The target is a transcription factor zinc-finger domain-containing protein from Bacillota.

Target sequence, possibly a single domain: MEFEKGSTRIYRCPICQVDTPHSIRGQRGETYAVLCTNCEGGALVNEDDLRLYQLRWEEELREILDSLERETTEGGYEDI

Starting nanobody, numbered sequentially along the chain: QVQLQESGGGLVQPGGSLRLSCAASGSTFHFLLMGWYRQTPGNQRELVATIIFGNKTLYADSLKGRFTISRENAENTVYLQMNSLKPEDTAIYYCKYKMFRGRGRRGEYWGQGTQVTVSS

Folding the sequences together gives this model.
Amino acid sequence: MEFEKGSTRIYRCPICQVDTPHSIRGQRGETYAVLCTNCEGGALVNEDDLRLYQLRWEEELREILDSLERETTEGGYEDI
Amino acid sequence: QVQLQESGGGLVQPGGSLRLSCAASGSTFHFLLMGWYRQTPGNQRELVATIIFGNKTLYADSLKGRFTISRENAENTVYLQMNSLKPEDTAIYYCKYKMFRGRGRRGEYWGQGTQVTVSS
Repeated sequence: MEFEKGSTRIYRCPICQVDTPHSIRGQRGETYAVLCTNCEGGALVNEDDLRLYQLRWEEELREILDSLERETTEGGYEDI
Repeated sequence: QVQLQESGGGLVQPGGSLRLSCAASGSTFHFLLMGWYRQTPGNQRELVATIIFGNKTLYADSLKGRFTISRENAENTVYLQMNSLKPEDTAIYYCKYKMFRGRGRRGEYWGQGTQVTVSS
């Protein structure tokens, strides 16, 4: 319910060894079935773990966006 | 691992246009960032444009809408359309891709660069 079937969430793929977008395939109780969109590897993920992962991802994404925005503003060459 | 190949650079007259391409080979990962930087002699690389997962784009403020970044759907190929080129745009253009969160900073990849020269 919280993670709607067919939606995409960022999660660690043990096969790819990086975070990838995962498709939410289904839910039974507090367990979600997810599929790595990069390698199609499947996993069963506890709802609390998936929720925690999204919170950490949102924090990291905010930091990345802030860094990129600084680069657009600084736009010039550094002295060398 | 992932290797990036730029193409489309060359010599062009002021006011002209070029379209740069960057394609990834190796694993077929989804990337968080796919973008372009440029570098002139004696300076550090500067951001030109980047596309973020979900098709959000960011541009360096100094480019004033002359450049457009885009991507092929379902592929890890990114383009930079450069219009109204000026001699100051002369530089080596590098593509940079970044994976979603991985361990350390090993999720960043750079191409070898392609020369763009704007001269009469």

All structures and effects on binding are computed predictions, and none has been measured.

The R101N mutant shows a large predicted loss against the starting nanobody. Arg101, in the binder's CDR3, forms a salt bridge with target Glu60 and a main-chain hydrogen bond with target Asp19. Asparagine is shorter and neutral, so it cannot keep the salt bridge, which may be why the mutant has no reliable pose.

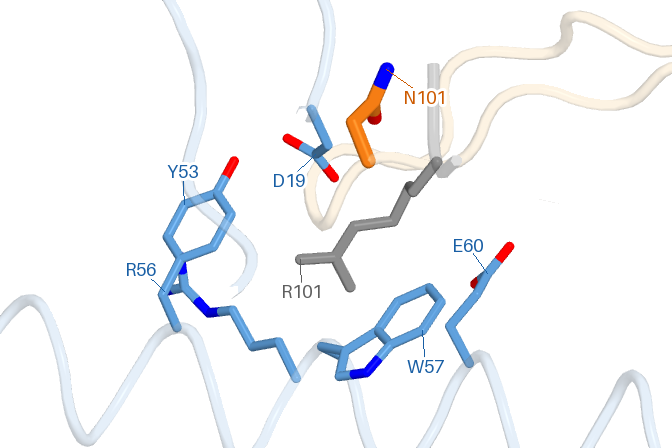
R101N, with the old side chain in gray, the new one in orange and target Asp19, Tyr53, Arg56, Trp57 and Glu60 in blue. Each close-up shows one of several predicted models, with close polar atoms joined by dashes; some don't hold up in repeat predictions, and the text doesn't count them.

With T50L, predicted binding is weaker. Thr50 in CDR2 rests against Leu68 on a target helix, whereas the mutant cannot be placed with confidence. Although leucine suits a hydrophobic partner, it may be too bulky here.

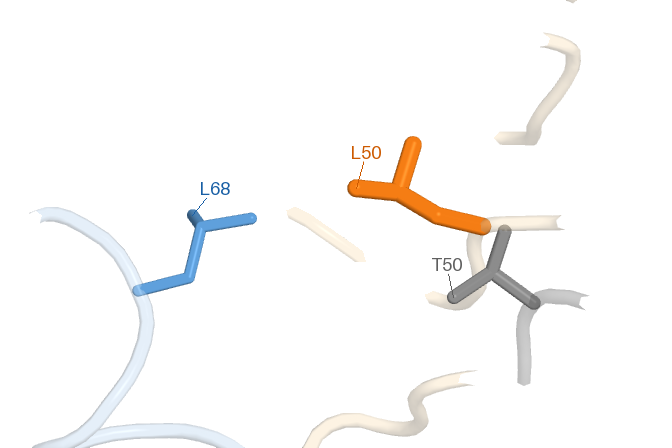
T50L beside target Leu68.

H30S+Y59N is predicted to destabilize the complex. His30 in CDR1 lies against target Pro21, Thr37 and Asn38, while Tyr59 in CDR2 only grazes target Thr72. The mutant's binding mode is uncertain. His30 has more packing to lose, but the two effects cannot be separated.

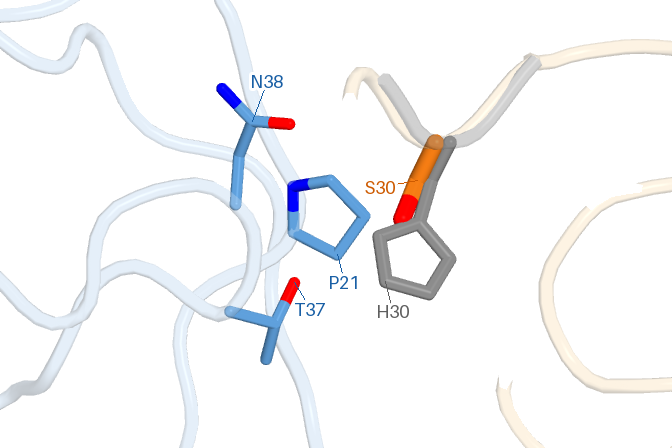
H30S with target Pro21, Thr37 and Asn38.

F100P is predicted to be damaging. Phe100 in CDR3 sits among target Ile10, Asp19, Pro21 and Trp57. Proline removes the aromatic ring and constrains the backbone, either of which could explain why no dependable pose emerges.

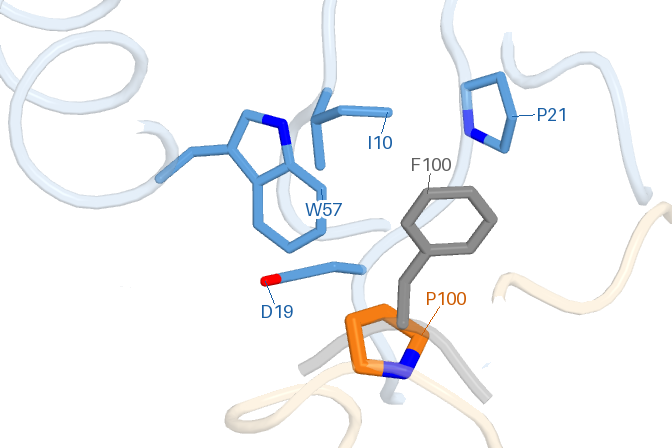
F100P laid onto the earlier design's pose, with target Ile10, Asp19, Pro21 and Trp57.

F100V also gives a predicted loss, with the binder's placement again unresolved. Valine is hydrophobic and lacks proline's backbone restriction, which suggests that this target patch needs the reach or flat face of the phenyl ring.

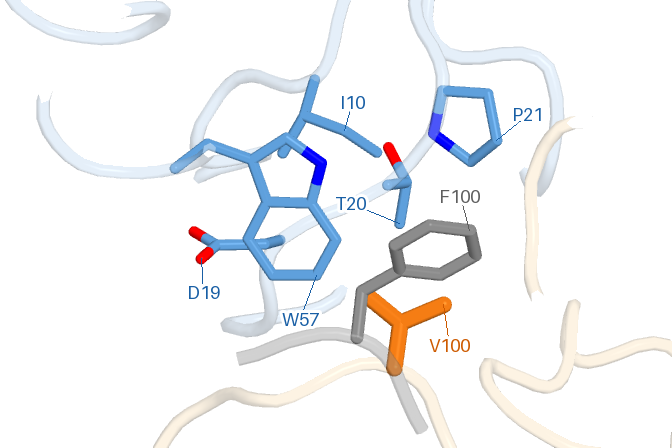
F100V with target Ile10, Asp19, Thr20, Pro21 and Trp57.

The T28D mutant is inferior by the score. Thr28 in CDR1 makes only marginal contact with target Asn38, yet the mutant lacks a well-defined pose. A negative charge may be unwelcome here, though so slight a contact explains little.

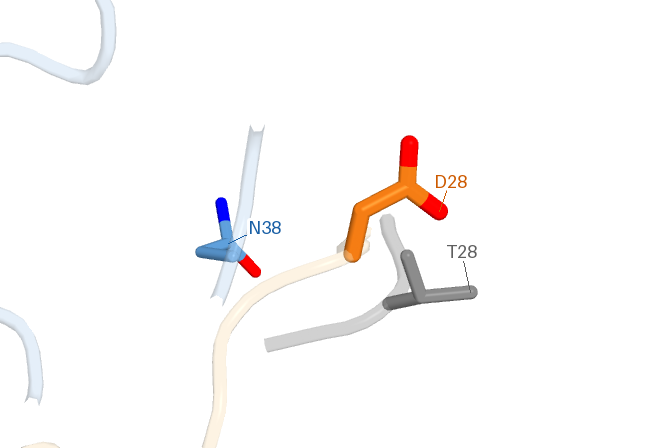
T28D beside target Asn38.

G107E brings a predicted gain and replaces the starting nanobody as the working design. Neither glycine nor glutamate at this CDR3 position holds a steady contact with the target, but the pose shifts. Binder Leu32 gains packing against target Ile10, Asp19 and Pro21, while binder Phe29 leaves target Asn38, and binder Leu33 and Ile52 leave target Leu68. Replacing a flexible glycine may act indirectly, through the shape of the loop.

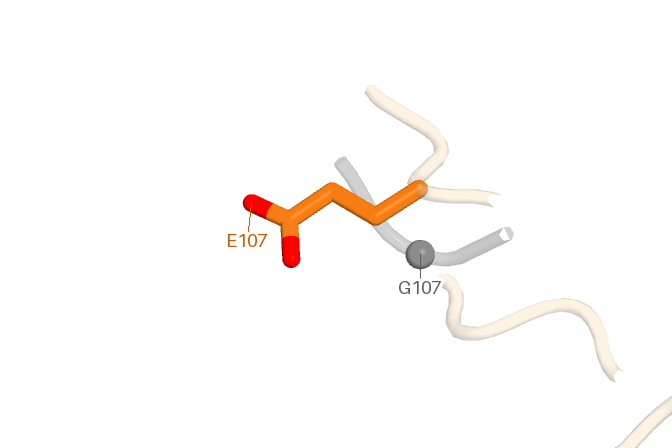
G107E, with no target residue near enough to be drawn.

Added to this working design, F100W weakens predicted binding. Like the phenylalanine, binder Trp100 makes a main-chain hydrogen bond with target Asp19 and contacts target Trp57, Glu60 and Ile64, and it adds a hydrogen bond to Glu60. Binder Tyr37 gains packing on target Glu71, but binder Ile52, Asp61 and Arg106 lose contacts with target Leu65, Thr72 and Ile64, respectively. The larger ring seems to fit at a cost elsewhere.

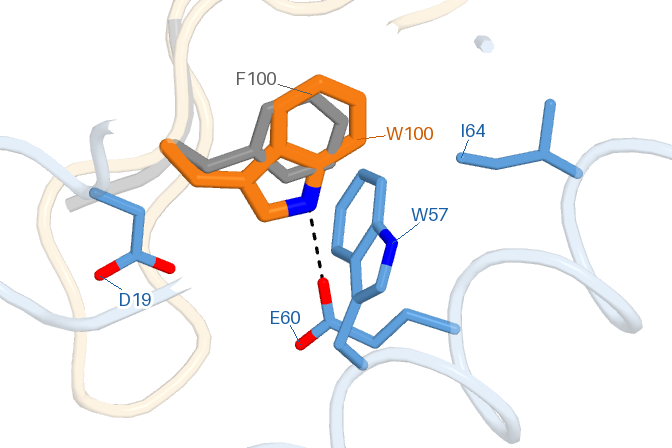
F100W with target Asp19, Trp57, Glu60 and Ile64.

F29I+L32F is predicted to stabilize the complex, and both CDR1 mutations are carried forward. Ile29 keeps the contacts with target Cys16 and Val18. Phe32 gives up those that leucine made with target Ile10, Asp19, Pro21 and Trp57, and neighboring binder Phe31 now meets target Ile10, Asp19 and Thr20. Binder His30 and Ile52 lose some packing. The loop appears to rearrange, but neither mutation can be credited alone.

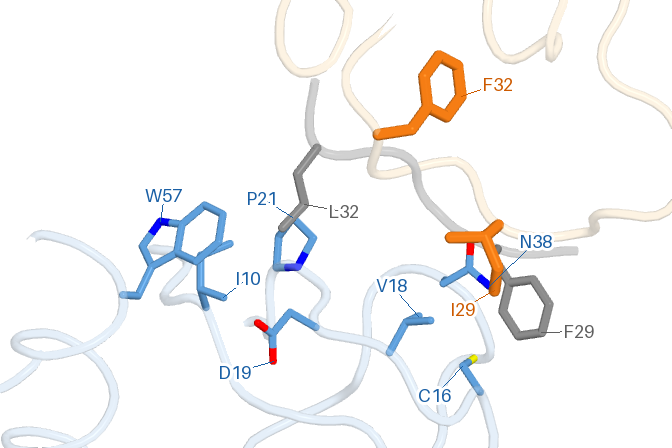
F29I+L32F with target Ile10, Cys16, Val18, Asp19, Pro21, Asn38 and Trp57.

For H30L+F100W, predicted binding is much weaker. In the working design, the backbones of His30 and Phe100 hydrogen-bond to target Asn38 and Asp19, respectively. New side chains could disturb these bonds indirectly, but the mutant's pose is too uncertain to tell.

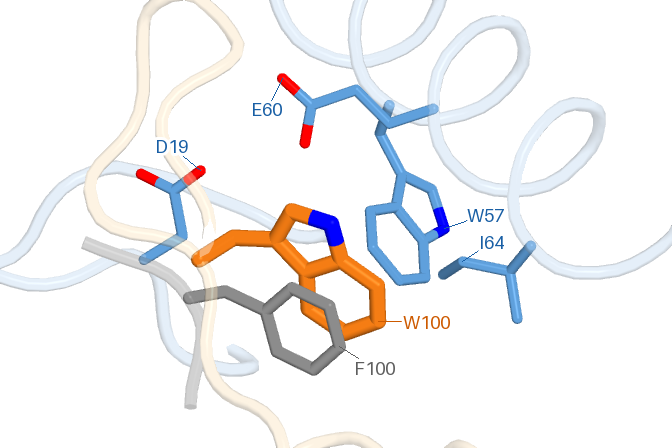
F100W from H30L+F100W, with target Asp19, Trp57, Glu60 and Ile64.

F53I+F100W is predicted to be severely damaging. Phe53 in CDR2 leans on target Trp57 and Leu61, and binder Phe100 touches the same tryptophan. Altering both rings leaves no credible pose, perhaps because packing around Trp57 is disrupted.

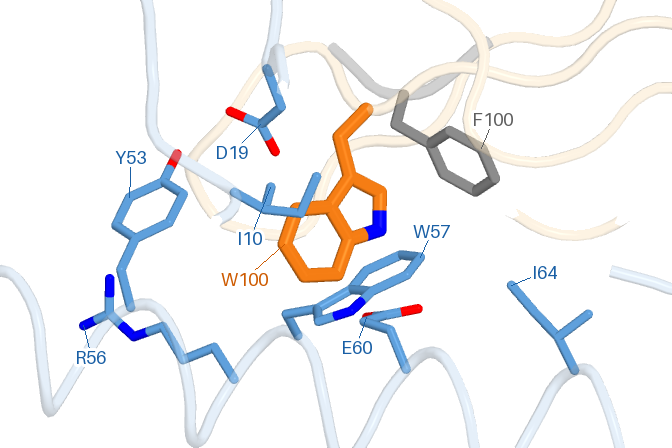
F100W from F53I+F100W, with target Ile10, Asp19, Tyr53, Arg56, Trp57, Glu60 and Ile64.

F100W alone, now in the presence of F29I+L32F, produces a large predicted loss. The binder is no longer reliably placed, suggesting that tryptophan is too large for the site formed by target Asp19, Trp57 and Ile64. This mutation could suffice to explain both preceding losses, although that does not show its partners to be harmless.

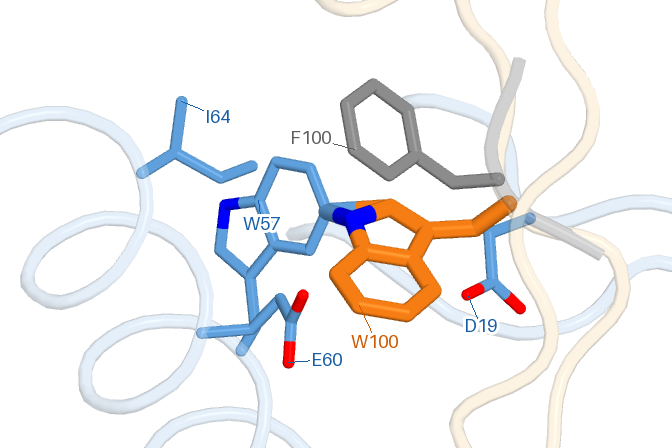
F100W beside target Asp19, Trp57, Glu60 and Ile64.

G102E is predicted to destabilize the complex greatly. Gly102 in CDR3 just brushes target Arg12, Asp19 and Tyr53, and the mutant has no settled pose. Glutamate might crowd this spot, repel Asp19 or prevent a backbone conformation that glycine allows.

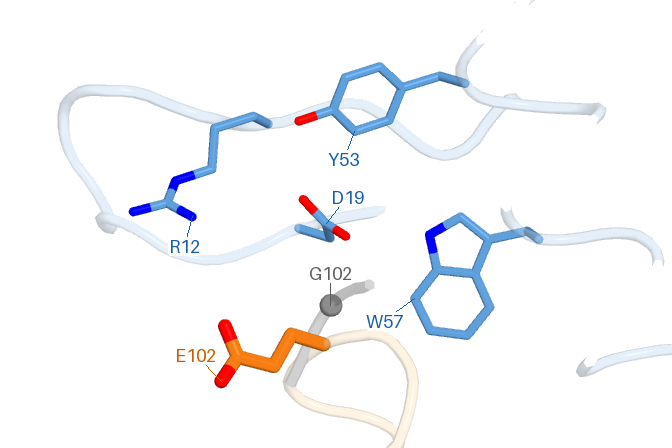
G102E with target Arg12, Asp19, Tyr53 and Trp57.

On its own, F53I is far inferior by the score. Where binder Phe53 packs against target Trp57 and Leu61, isoleucine only skims target Ile10, Pro21 and Trp57. CDR1 also loses contacts with target Ile10, Cys16 and Asn38. New packing of binder Lys56 on target Leu65 and binder Met99 on target Val18 apparently cannot compensate, so the aromatic ring probably helps seat the binder on the helix.

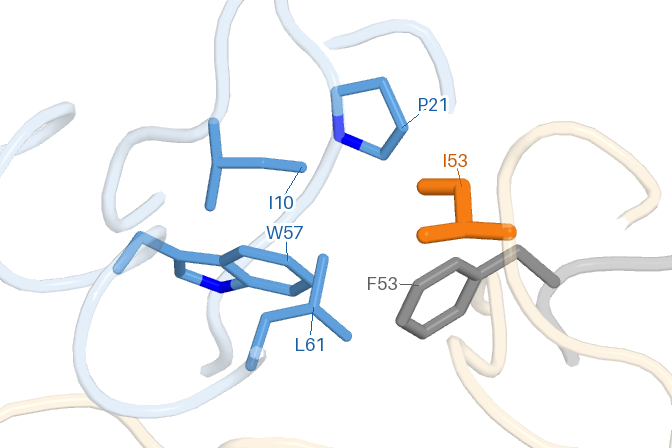
F53I with target Ile10, Pro21, Trp57 and Leu61.

T28Y is predicted to be advantageous and joins the working design. The backbone hydrogen bond from binder Thr28 to target Asn38 disappears, and tyrosine scarcely reaches that residue. Other CDR1 contacts with target Cys16, Thr20 and Asn38 are also lost. Elsewhere, binder Leu47 gains a main-chain hydrogen bond with target Gly76, and binder Asp61 and Lys98 pack against target Thr73 and Ile64, respectively. The benefit seems indirect, as the tyrosine's own contacts do not explain it.

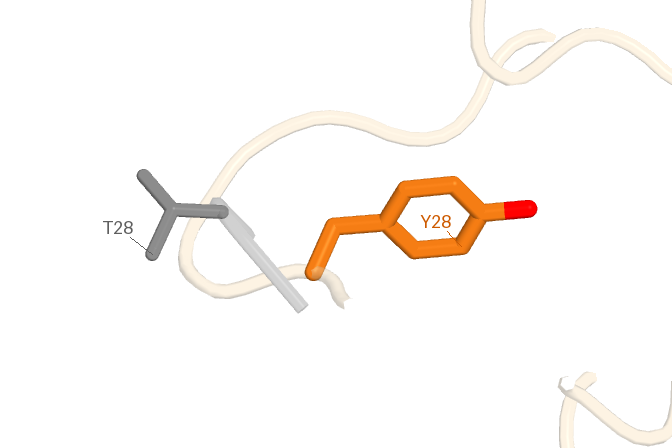
T28Y, with no target residue close enough to be shown.

K56R+G102E makes predicted binding much weaker. Lys56 in CDR2 has only a glancing contact with target Leu65, and binder Gly102 still lies near target Arg12, Asp19 and Tyr53. The mutant cannot be positioned reliably. G102E behaves similarly alone and is the likelier cause, leaving the effect of K56R unknown.

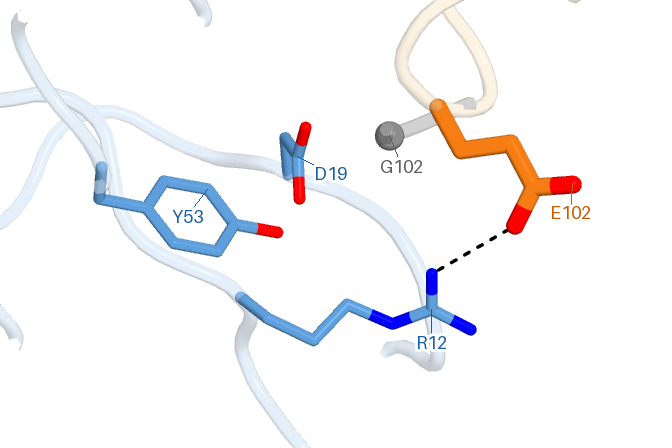
G102E from K56R+G102E, with target Arg12, Asp19 and Tyr53.

F100W, made with Tyr28 in place, again gives a large predicted loss. Binder Phe100 bonds to the backbone of target Asp19 and fits against target Trp57, Glu60 and Ile64. With tryptophan no trustworthy pose remains, consistent with a size limit at this site.

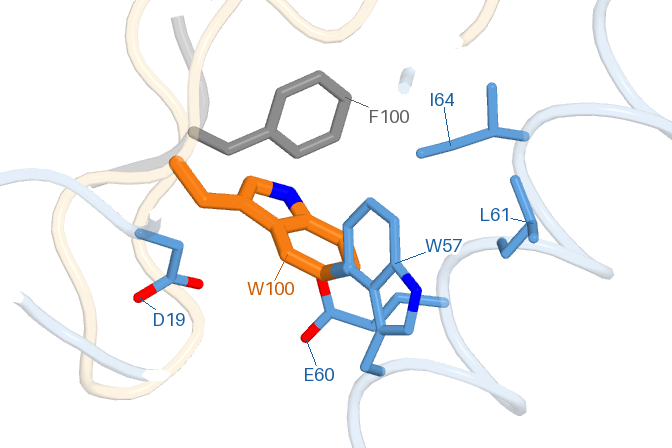
F100W with target Asp19, Trp57, Glu60, Leu61 and Ile64.

The best design overall carries T28Y+F29I+L32F+G107E. It is far superior to the starting nanobody by the score, and its interface is predicted with confidence.

Final sequence: QVQLQESGGGLVQPGGSLRLSCAASGSYIHFFLMGWYRQTPGNQRELVATIIFGNKTLYADSLKGRFTISRENAENTVYLQMNSLKPEDTAIYYCKYKMFRGRGRREEYWGQGTQVTVSS

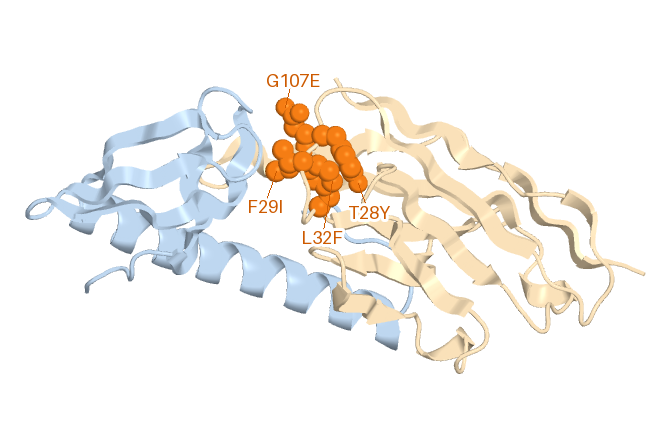
The whole final complex, with the target in pale blue, the binder in pale orange and the side chains that differ from the start as orange spheres.

The predictions favor a binder that covers the target's hydrophobic helical face with closely fitted side chains. Phenylalanine is preferred at binder position 100, against target Trp57, Glu60 and Ile64, and at position 53, against target Trp57 and Leu61. Binder Thr50, Ile52 and Leu58 meet target Leu68, while hydrophobic Ile29 and Phe31 in CDR1 cover target Val18 and Pro21.

Polar contacts complete the modelled interface. In CDR3, the Phe100 backbone pairs with target Asp19, Arg101 hydrogen-bonds to target Arg12 and Gln17, and Arg106 now supplies the salt bridge to target Glu60. Framework Tyr37, Arg45, Leu47 and Asp61 hydrogen-bond to target Glu71, Tyr77, Gly76 and Thr72, respectively. Binder Tyr28 and Glu107 are favored despite little direct contact, and Phe32 is supported only in combination with Ile29.

In the binder, the predictions argue against proline, valine or tryptophan at 100, isoleucine at 53, asparagine at 101, leucine at 50, aspartate at 28, glutamate in place of Gly102, and the pair H30S+Y59N.